# Minibinder mutations against a transcriptional regulator

Target, a transcriptional regulator: MSNAAQNPLRLHPAPESATVELLYRIFGDVLIPLEKVREQYFRNLNEQSFVTEINSGRIQLPITTLDTSRKALKYAHIRHVASLIDIRAYKADEDMQRQQDGQRQTAPTPLTTVTTNQRQP

Starting binder: SEEEEEARQEILRMLEEMLAFAEEMIAFLEEKLEEVGSEEEREEYEYELEHYKLKAEAARWFIELLRNN

Structure prediction before any mutation:
Amino acid sequence: MSNAAQNPLRLHPAPESATVELLYRIFGDVLIPLEKVREQYFRNLNEQSFVTEINSGRIQLPITTLDTSRKALKYAHIRHVASLIDIRAYKADEDMQRQQDGQRQTAPTPLTTVTTNQRQP
Amino acid sequence: SEEEEEARQEILRMLEEMLAFAEEMIAFLEEKLEEVGSEEEREEYEYELEHYKLKAEAARWFIELLRNN
């Protein structure tokens, strides 16, 4: 008897088309050299630290390595860079909301403020 | 908007040209790999072939993304 649904592994959500289009305008390519991603979005990390953060999983960016006998060149697919950006934007939005909800909360006011009687059961 | 649609169509046009070029390069490099005379040449052709295959896959994905939106 086979299971009707296996738990598929999802590494990245599908990115917004607008994010992919923006990245294409910035980078001009669908395979983005990893150093260009670092220069654009992770200037606080040097090259070795950036790769270390990726390999550890702290930066969730899948990498493609193309090997020659002389060196390995690393790339990121534009879809994965776009997903990373979208995920970080959602996280920032959530953190801002938690900050606002956590400040000066002394009574059950959020339902009154939020609902303004626009509630669903 | 009209401006967003024009920009989207420009990106589509650029991607279709990129894909066509990558497909031509793939065919050329596969032919060259049948003829290589040295390991150094073989490594260079294999590197370029893998690079263009990955680029073509990425371009196809992006083209489909734009066509579905």
């Amino acid at each position: 008897m086979s299971n009707a649904a296996q738990n598929p592994l999802r590494l990245h959500p599908a990115p917004e088309s607008a994010t992919v289009e923006l990245l294409y305008r910035i980078f001009g390519d669908v395979l983005i050299p990893l150093e260009k991603v670092r220069e654009q979005y992770f200037r606080n990390l040097n090259e070795q630290s950036f790769v270390t953060e990726i390999n550890s999983g702290r930066i969730q960016l899948p990498i493609t390595t193309l090997d020659t006998s002389r060196k390995a060149l690393k790339y990121a697919h534009i879809r994965h860079v776009a997903s990373l950006i979208d995920i970080r934007a959602y996280k920032a939005d959530e953190d801002m909301q938690r900050q606002q909800d956590g400040q000066r909360q002394t009574a059950p006011t959020p339902l009154t403020t939020v609902t303004t009687n626009q509630r669903q059961p | 908007s009209e401006e967003e649609e024009e920009a989207r169509q420009e990106i589509l046009r650029m991607l279709e040209e990129m894909l066509a070029f990558a497909e031509e390069m793939i065919a050329f490099l596969e032919e060259k790999l049948e003829e290589v005379g040295s390991e150094e040449e073989r490594e260079e052709y294999e590197y370029e072939l893998e690079h263009y295959k990955l680029k073509a896959e990425a371009a196809r994905w992006f083209i489909e993304l734009l066509r579905n939106n």

All structures and binding outcomes here are computed, not measured.

## The surface around target L66

The first mutant is H51R+L54E, made on the starting design, which is the parent until something betters it. Both original residues, on binder helix 2, rest against target L66. The pair is predicted to impair binding severely, and no reliable complex forms in the model. Placing charges against a leucine probably spoils a nonpolar contact.

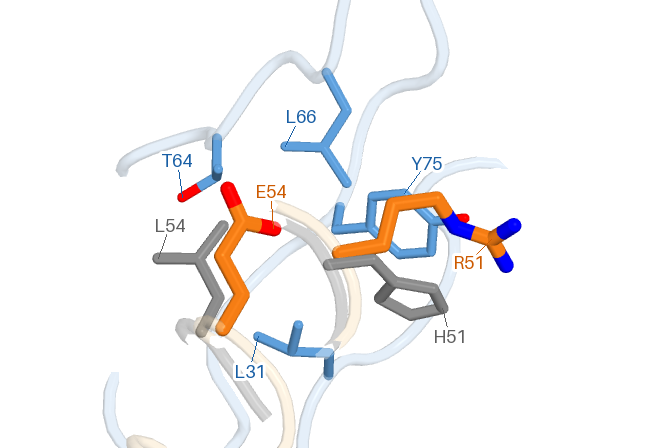
H51R+L54E overlaid on the parent's pose near target L31, T64, L66 and Y75, with old side chains gray, new ones orange and target residues blue. In every panel, a dashed line is a polar contact in that particular model; the text counts only contacts that most of the models share.

## Target Y24 and the pocket by H77

M14N+Y47S+W61Q replaces a methionine on target Y24, a tyrosine touching target L66, T68, L73 and Y75, and a tryptophan among target P15, V20, H77 and R79. This is expected to hurt badly. The binder's placement becomes uncertain, perhaps because so much nonpolar surface goes at once.

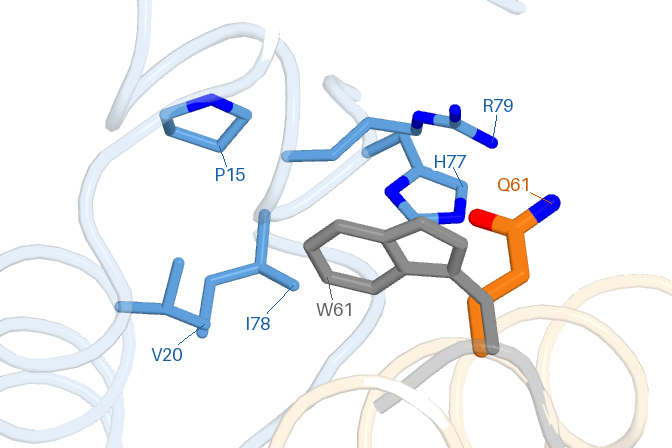
W61Q overlaid on the parent's pose, with target P15, V20, H77, I78 and R79.

E6A+M14E changes helix 1, where E6 has no lasting target contact and M14 leans on target Y24. The mutant is predicted to improve binding and becomes the parent. A6 stays clear of the target, while E14 both packs on Y24 and hydrogen bonds to it. Elsewhere, binder E40 gains a salt bridge to target R70 and binder M18 leaves Y24. Pairing with the tyrosine hydroxyl is a plausible benefit, though alanine may also steady the helix.

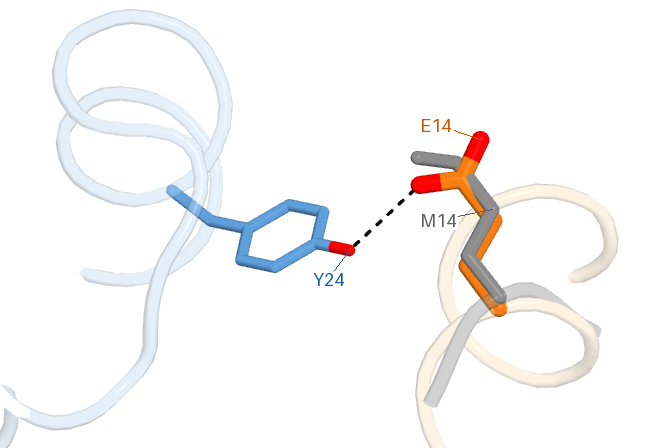
M14E beside target Y24.

In A7W+E40R+F62G, the outgoing alanine grazes target R25, the glutamate pairs with target R70, and the phenylalanine covers target V20, E21 and Y24. The combination is expected to hurt greatly. W7 lies against R25, but R40 and G62 hold no contacts, and binder E43 loses its hydrogen bond to target S69. Arginine may repel R70, and glycine probably leaves a gap and loosens the helix.

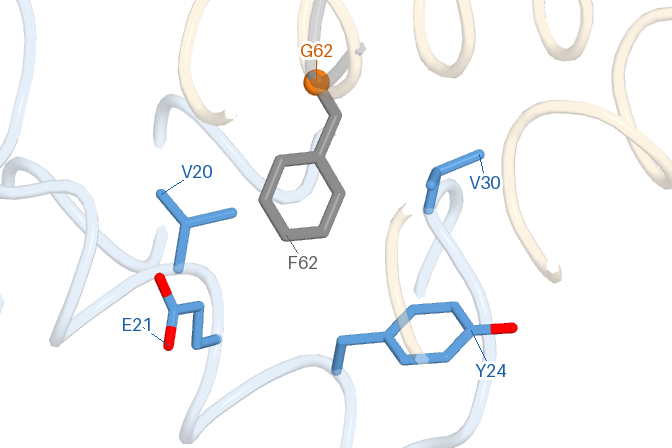
F62G with target V20, E21, Y24 and V30.

H51L+A58N alters the histidine on target L66 and the alanine tucked against target V30 and H77. It is predicted to impair binding sharply, leaving no dependable pose. Asparagine may be too large or polar for the alanine's site, although losing the histidine ring could matter too.

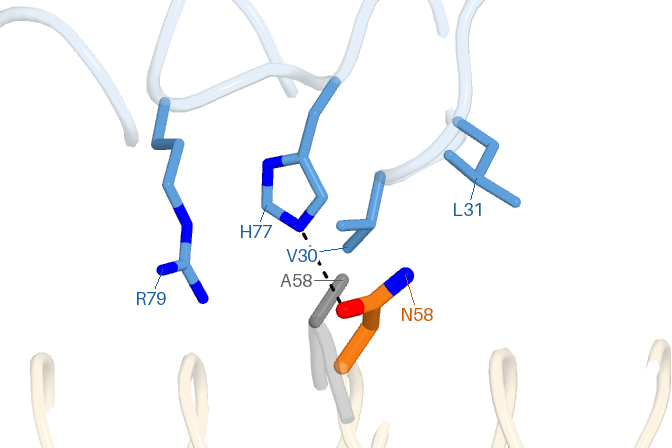
A58N with target V30, L31, H77 and R79.

## The flanks at target E21 and T68

I11V+Y47M+L54Y involves three packing residues: I11 on target E21 and Y24, Y47 on the target patch from L66 to Y75, and L54 on target L31 and L66. Predicted binding is about unchanged, and the parent stays. V11 keeps only Y24, M47 touches target L66 and D67, and Y54 reaches target L31, T64 and H77. The binder's polar links to target S69, R70 and Y75 disappear, so they seem dispensable here, or are offset by the new packing.

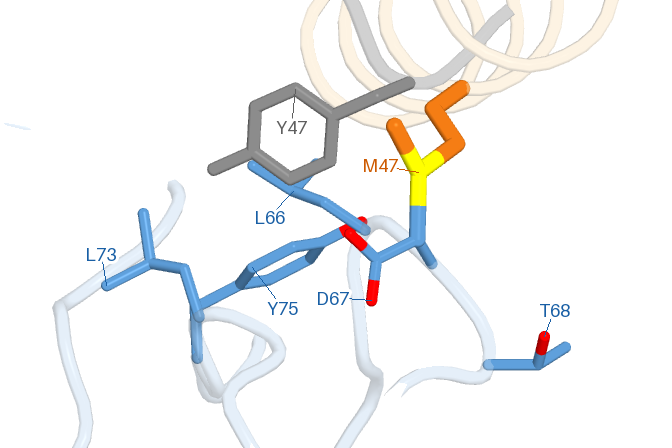
Y47M with target L66, D67, T68, L73 and Y75.

I11F+N69T replaces the same isoleucine, along with the binder's terminal asparagine, which brushes target S17. These mutations are expected to hurt substantially. F11 packs on target E21, Y24 and R25, and T69 on S17, while binder E40 loses target R70 and binder Y47 loses target T68. The local contacts do not explain the drop, though a bulky ring might shift the whole binder.

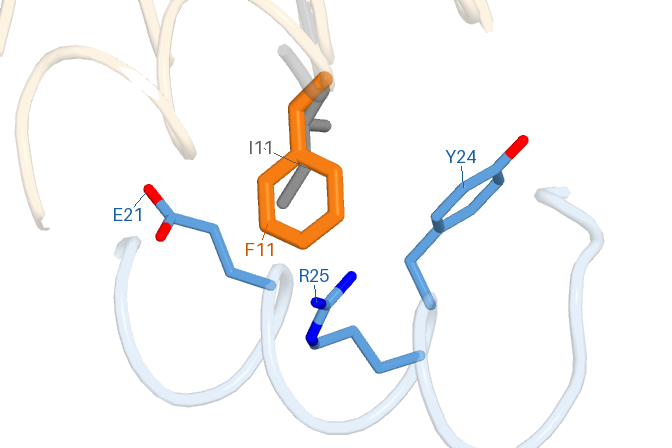
I11F with target E21, Y24 and R25.

## Target V30, H77 and their neighbors

E40W+A58R removes the partner of target R70 and the small side chain facing target V30 and H77. The mutant is predicted to impair binding heavily and has no trustworthy pose. The salt bridge has already been lost once without evident cost, so suspicion falls on arginine crowding the alanine's site.

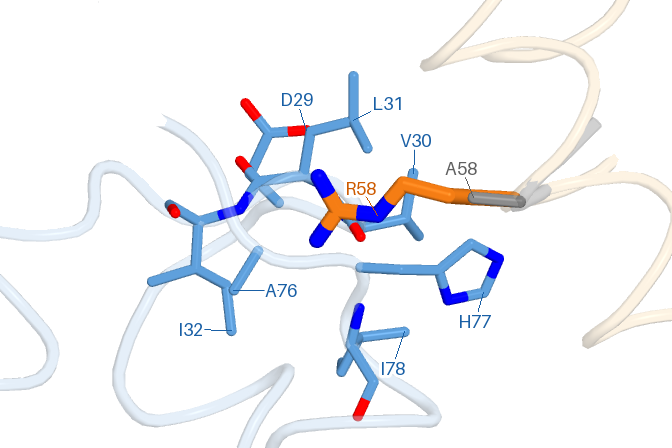
A58R overlaid on the parent's pose, with target D29, V30, L31, I32, A76, H77 and I78.

A7W+K55H+W61S changes the alanine near target R25, the lysine paired with target D29, and the tryptophan among target P15, V20, H77 and R79. Together they are expected to hurt a great deal. W7 meets R25, H55 hydrogen bonds to D29 and packs on it and target V30, and S61 offers only a hydrogen bond to R79. The binder's links to target S69 and R70 also go. Hydrogen bonds probably cannot replace the tryptophan's broad face and the lysine's charge.

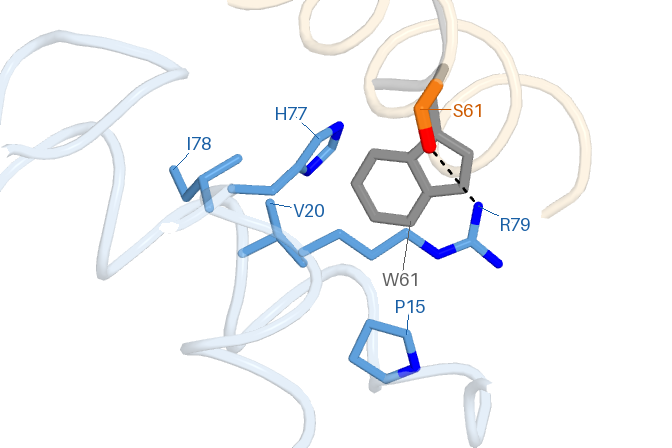
W61S with target P15, V20, H77, I78 and R79.

W61L+F62Y exchanges that tryptophan and its neighbor, which covers target V20, E21 and Y24. The pair is predicted to impair binding drastically, and the model cannot place the binder with confidence. Leucine may be too small to stand in for tryptophan, or the added hydroxyl at 62 may not fit.

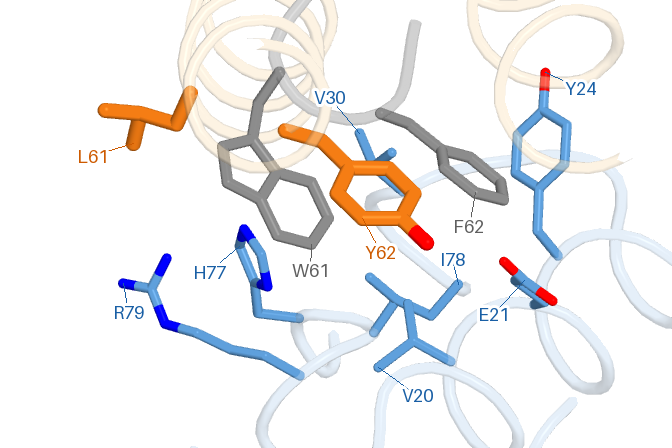
W61L+F62Y with target V20, E21, Y24, V30, H77, I78 and R79.

## The target's E21 helix and L66 strand

R8Y+I11Y+H51L takes out an arginine that skims target E21, the isoleucine on target E21 and Y24, and the histidine on target L66. This mutant is expected to hurt severely and yields no credible pose. It repeats two features of earlier losses, a ring at 11 and leucine at 51, but isolates neither.

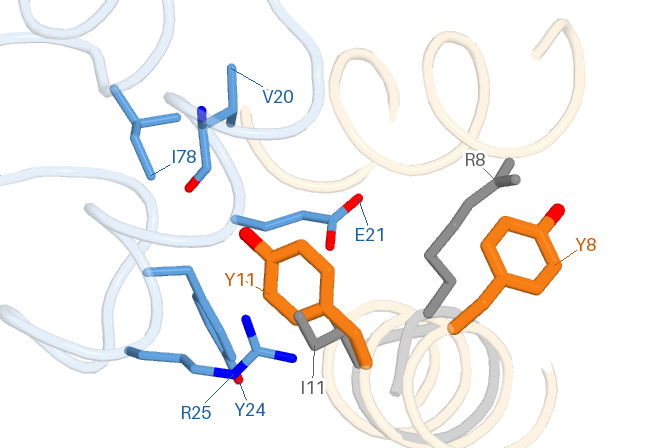
R8Y+I11Y overlaid on the parent's pose, with target V20, E21, Y24, R25 and I78.

E46K+H51Y+F62V changes a glutamate with no steady target contact, the histidine on target L66, and the phenylalanine on target V20, E21 and Y24. The trio is predicted to improve binding and is carried forward as the parent. Y51 spans target L31, L66 and Y75, V62 touches just V20, and K46 stays off the target. Binder R8 also settles against E21. The tyrosine's wider coverage may be responsible, though the credit cannot be divided. Position 62 evidently can do without a ring.

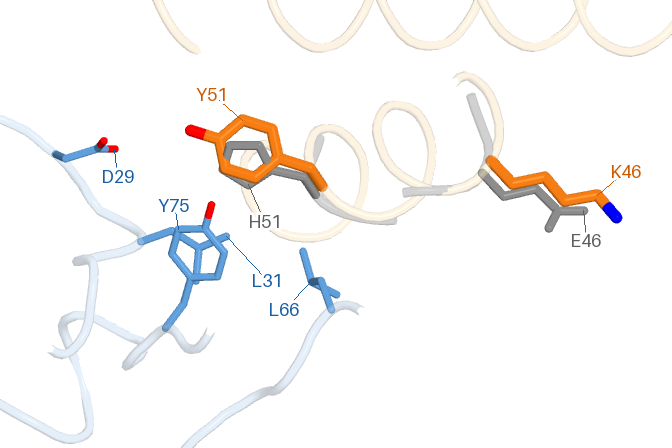
E46K+H51Y with target D29, L31, L66 and Y75.

## The target's acidic D29 and E21

K55L+L66K removes the binder's salt bridge to target D29 and the binder leucine resting on target E21. The swap is expected to hurt, and is not kept. L55 only brushes target D29, V30 and L31, whereas K66 forms a salt bridge with E21 and a hydrogen bond to target S17. Binder R8 loses E21, and binder Y47 loses target L73. The new charge pair apparently does not make up for what is given away.

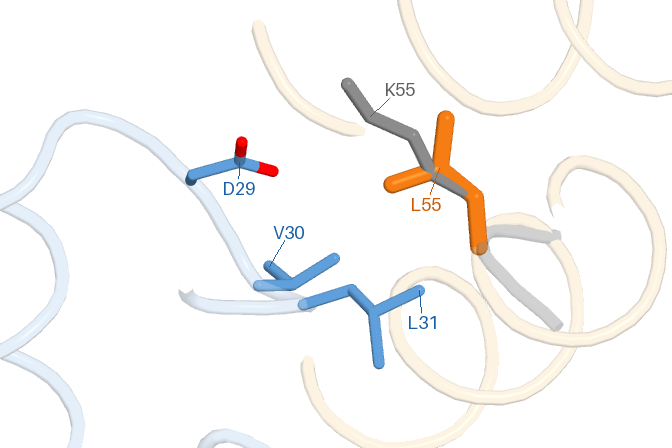
K55L with target D29, V30 and L31.

R8K+K53Q replaces the arginine on target E21 and a lysine with no regular target contact. It is expected neither to help nor to hurt, so the parent is unchanged. K8 hardly reaches E21, Q53 remains off the target, and binder E43 picks up target T68. The arginine's packing seems to contribute little.

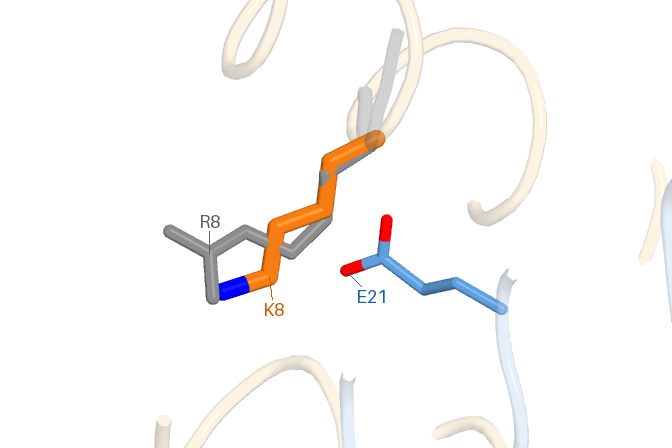
R8K beside target E21.

## Polar edges and the central patch

E14Q+Y47T changes the glutamate bonded to target Y24 and the tyrosine that packs on target L66, T68 and L73 and hydrogen bonds to target Y75. Predicted binding stays roughly level, and the parent stands. Q14 retains the hydrogen bond but not the packing, suggesting that charge is unnecessary there. T47 touches L66 and bonds to the backbone of target D67, which may compensate for the missing ring. Binder L54 slips off L66.

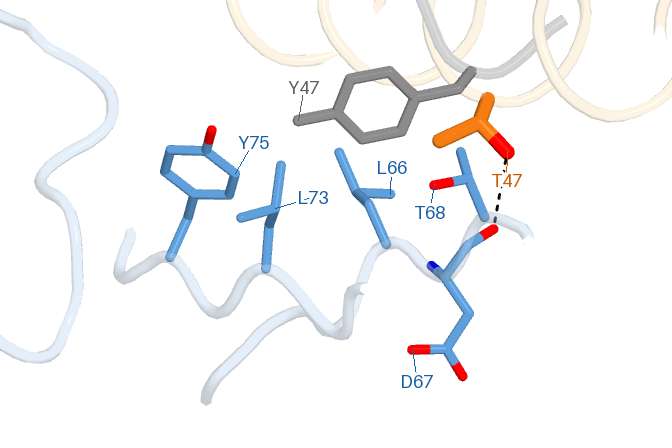
Y47T with target L66, D67, T68, L73 and Y75.

A58S+V62N+L65H alters the alanine on target V30 and H77, the valine on target V20, and the leucine on target S17 and V20. It is predicted to impair binding profoundly, with no reliable pose remaining. All three replacements are more polar, and burying them against the target's valines is likely to be costly.

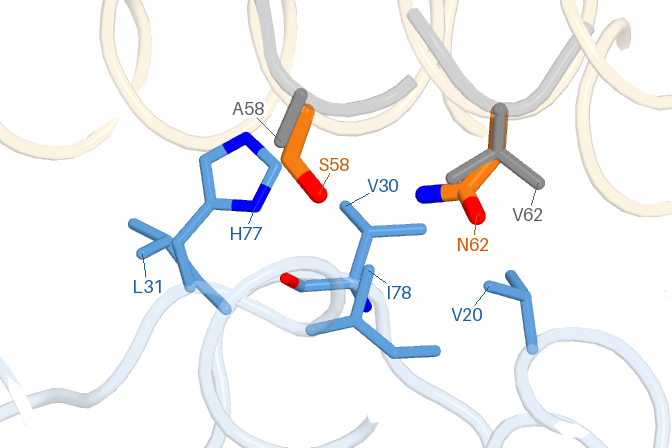
A58S+V62N overlaid on the parent's pose, with target V20, V30, L31, H77 and I78.

Y47T+E64A again removes the tyrosine from target L66, T68, L73 and Y75, now with a glutamate that has no lasting contact. Binding is predicted to be much the same, and neither mutation is kept. T47 holds only the backbone hydrogen bond to target D67, A64 makes no steady contact, and binder L54 again leaves L66. This supports the view that Y47 is replaceable despite its broad footprint.

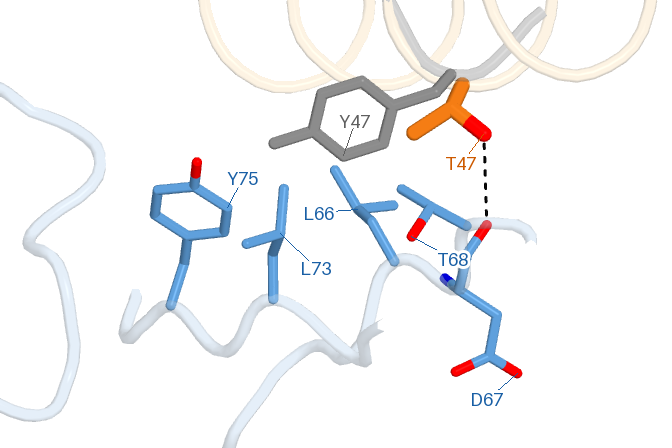
Y47T, from the Y47T+E64A mutant, with target L66, D67, T68, L73 and Y75.

## Target S17 and the binder's C terminus

A59Q+L66M+N69R replaces an alanine grazing target V30, the leucine on target E21, and the asparagine that now packs on target S17. The set is expected to hurt and is dropped. Q59 packs on V30, M66 keeps E21, and R69 scarcely meets S17. Binder M18 loses V30, so the glutamine may be displacing a better nonpolar partner.

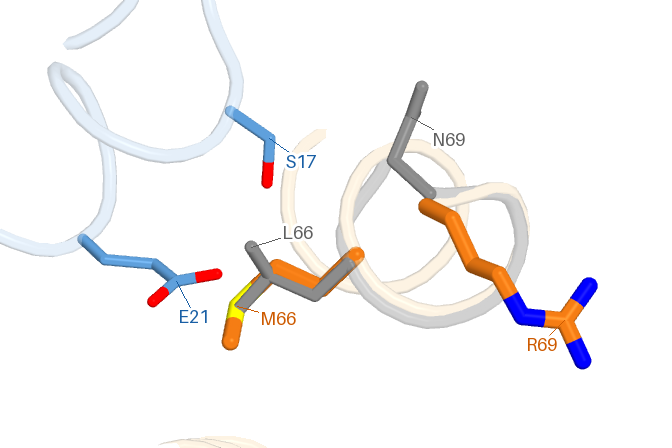
L66M+N69R with target S17 and E21.

## What the target favors

The best design carries E6A+M14E+E46K+H51Y+F62V. It has a confidently modelled interface and is predicted to bind far better than the start.

Its sequence: SEEEEAARQEILRELEEMLAFAEEMIAFLEEKLEEVGSEEEREEYKYELEYYKLKAEAARWVIELLRNN

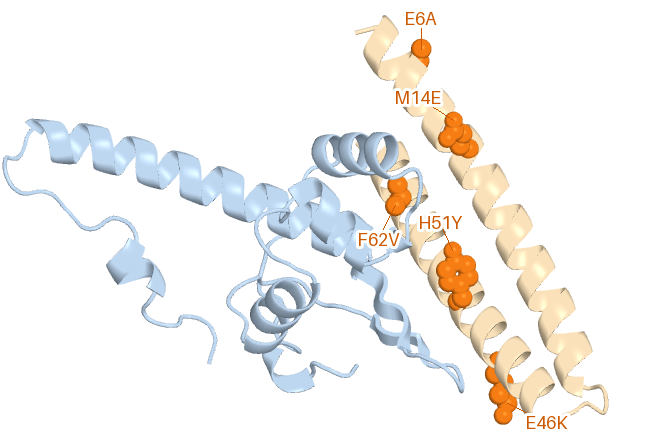
The final complex, with the target pale blue, the binder pale orange and side chains that differ from the start as orange spheres.

The predictions favor a largely nonpolar face on binder helix 2, although every mutation was made in company, so each preference is an inference. That face has tyrosine at 51 across target L31, L66 and Y75, a small alanine at 58 against target V30 and H77, and tryptophan at 61 among target P15, V20, H77 and R79. Valine at 62 and leucine at 65 cover target V20, and position 54 accepts leucine or tyrosine.

Around this core, the predictions favor a modest aliphatic residue at binder 11, glutamate or glutamine at 14 to hydrogen bond with target Y24, and lysine at 55 to pair with target D29. Binder 47 tolerates methionine or threonine, and the links to target S69 and R70 appear optional.

The changes to avoid are those that accompany large predicted losses: enlarging binder A58, shrinking W61, putting a ring at 11 or glycine at 62, charging 51 and 54, and making the residues over target V20 polar.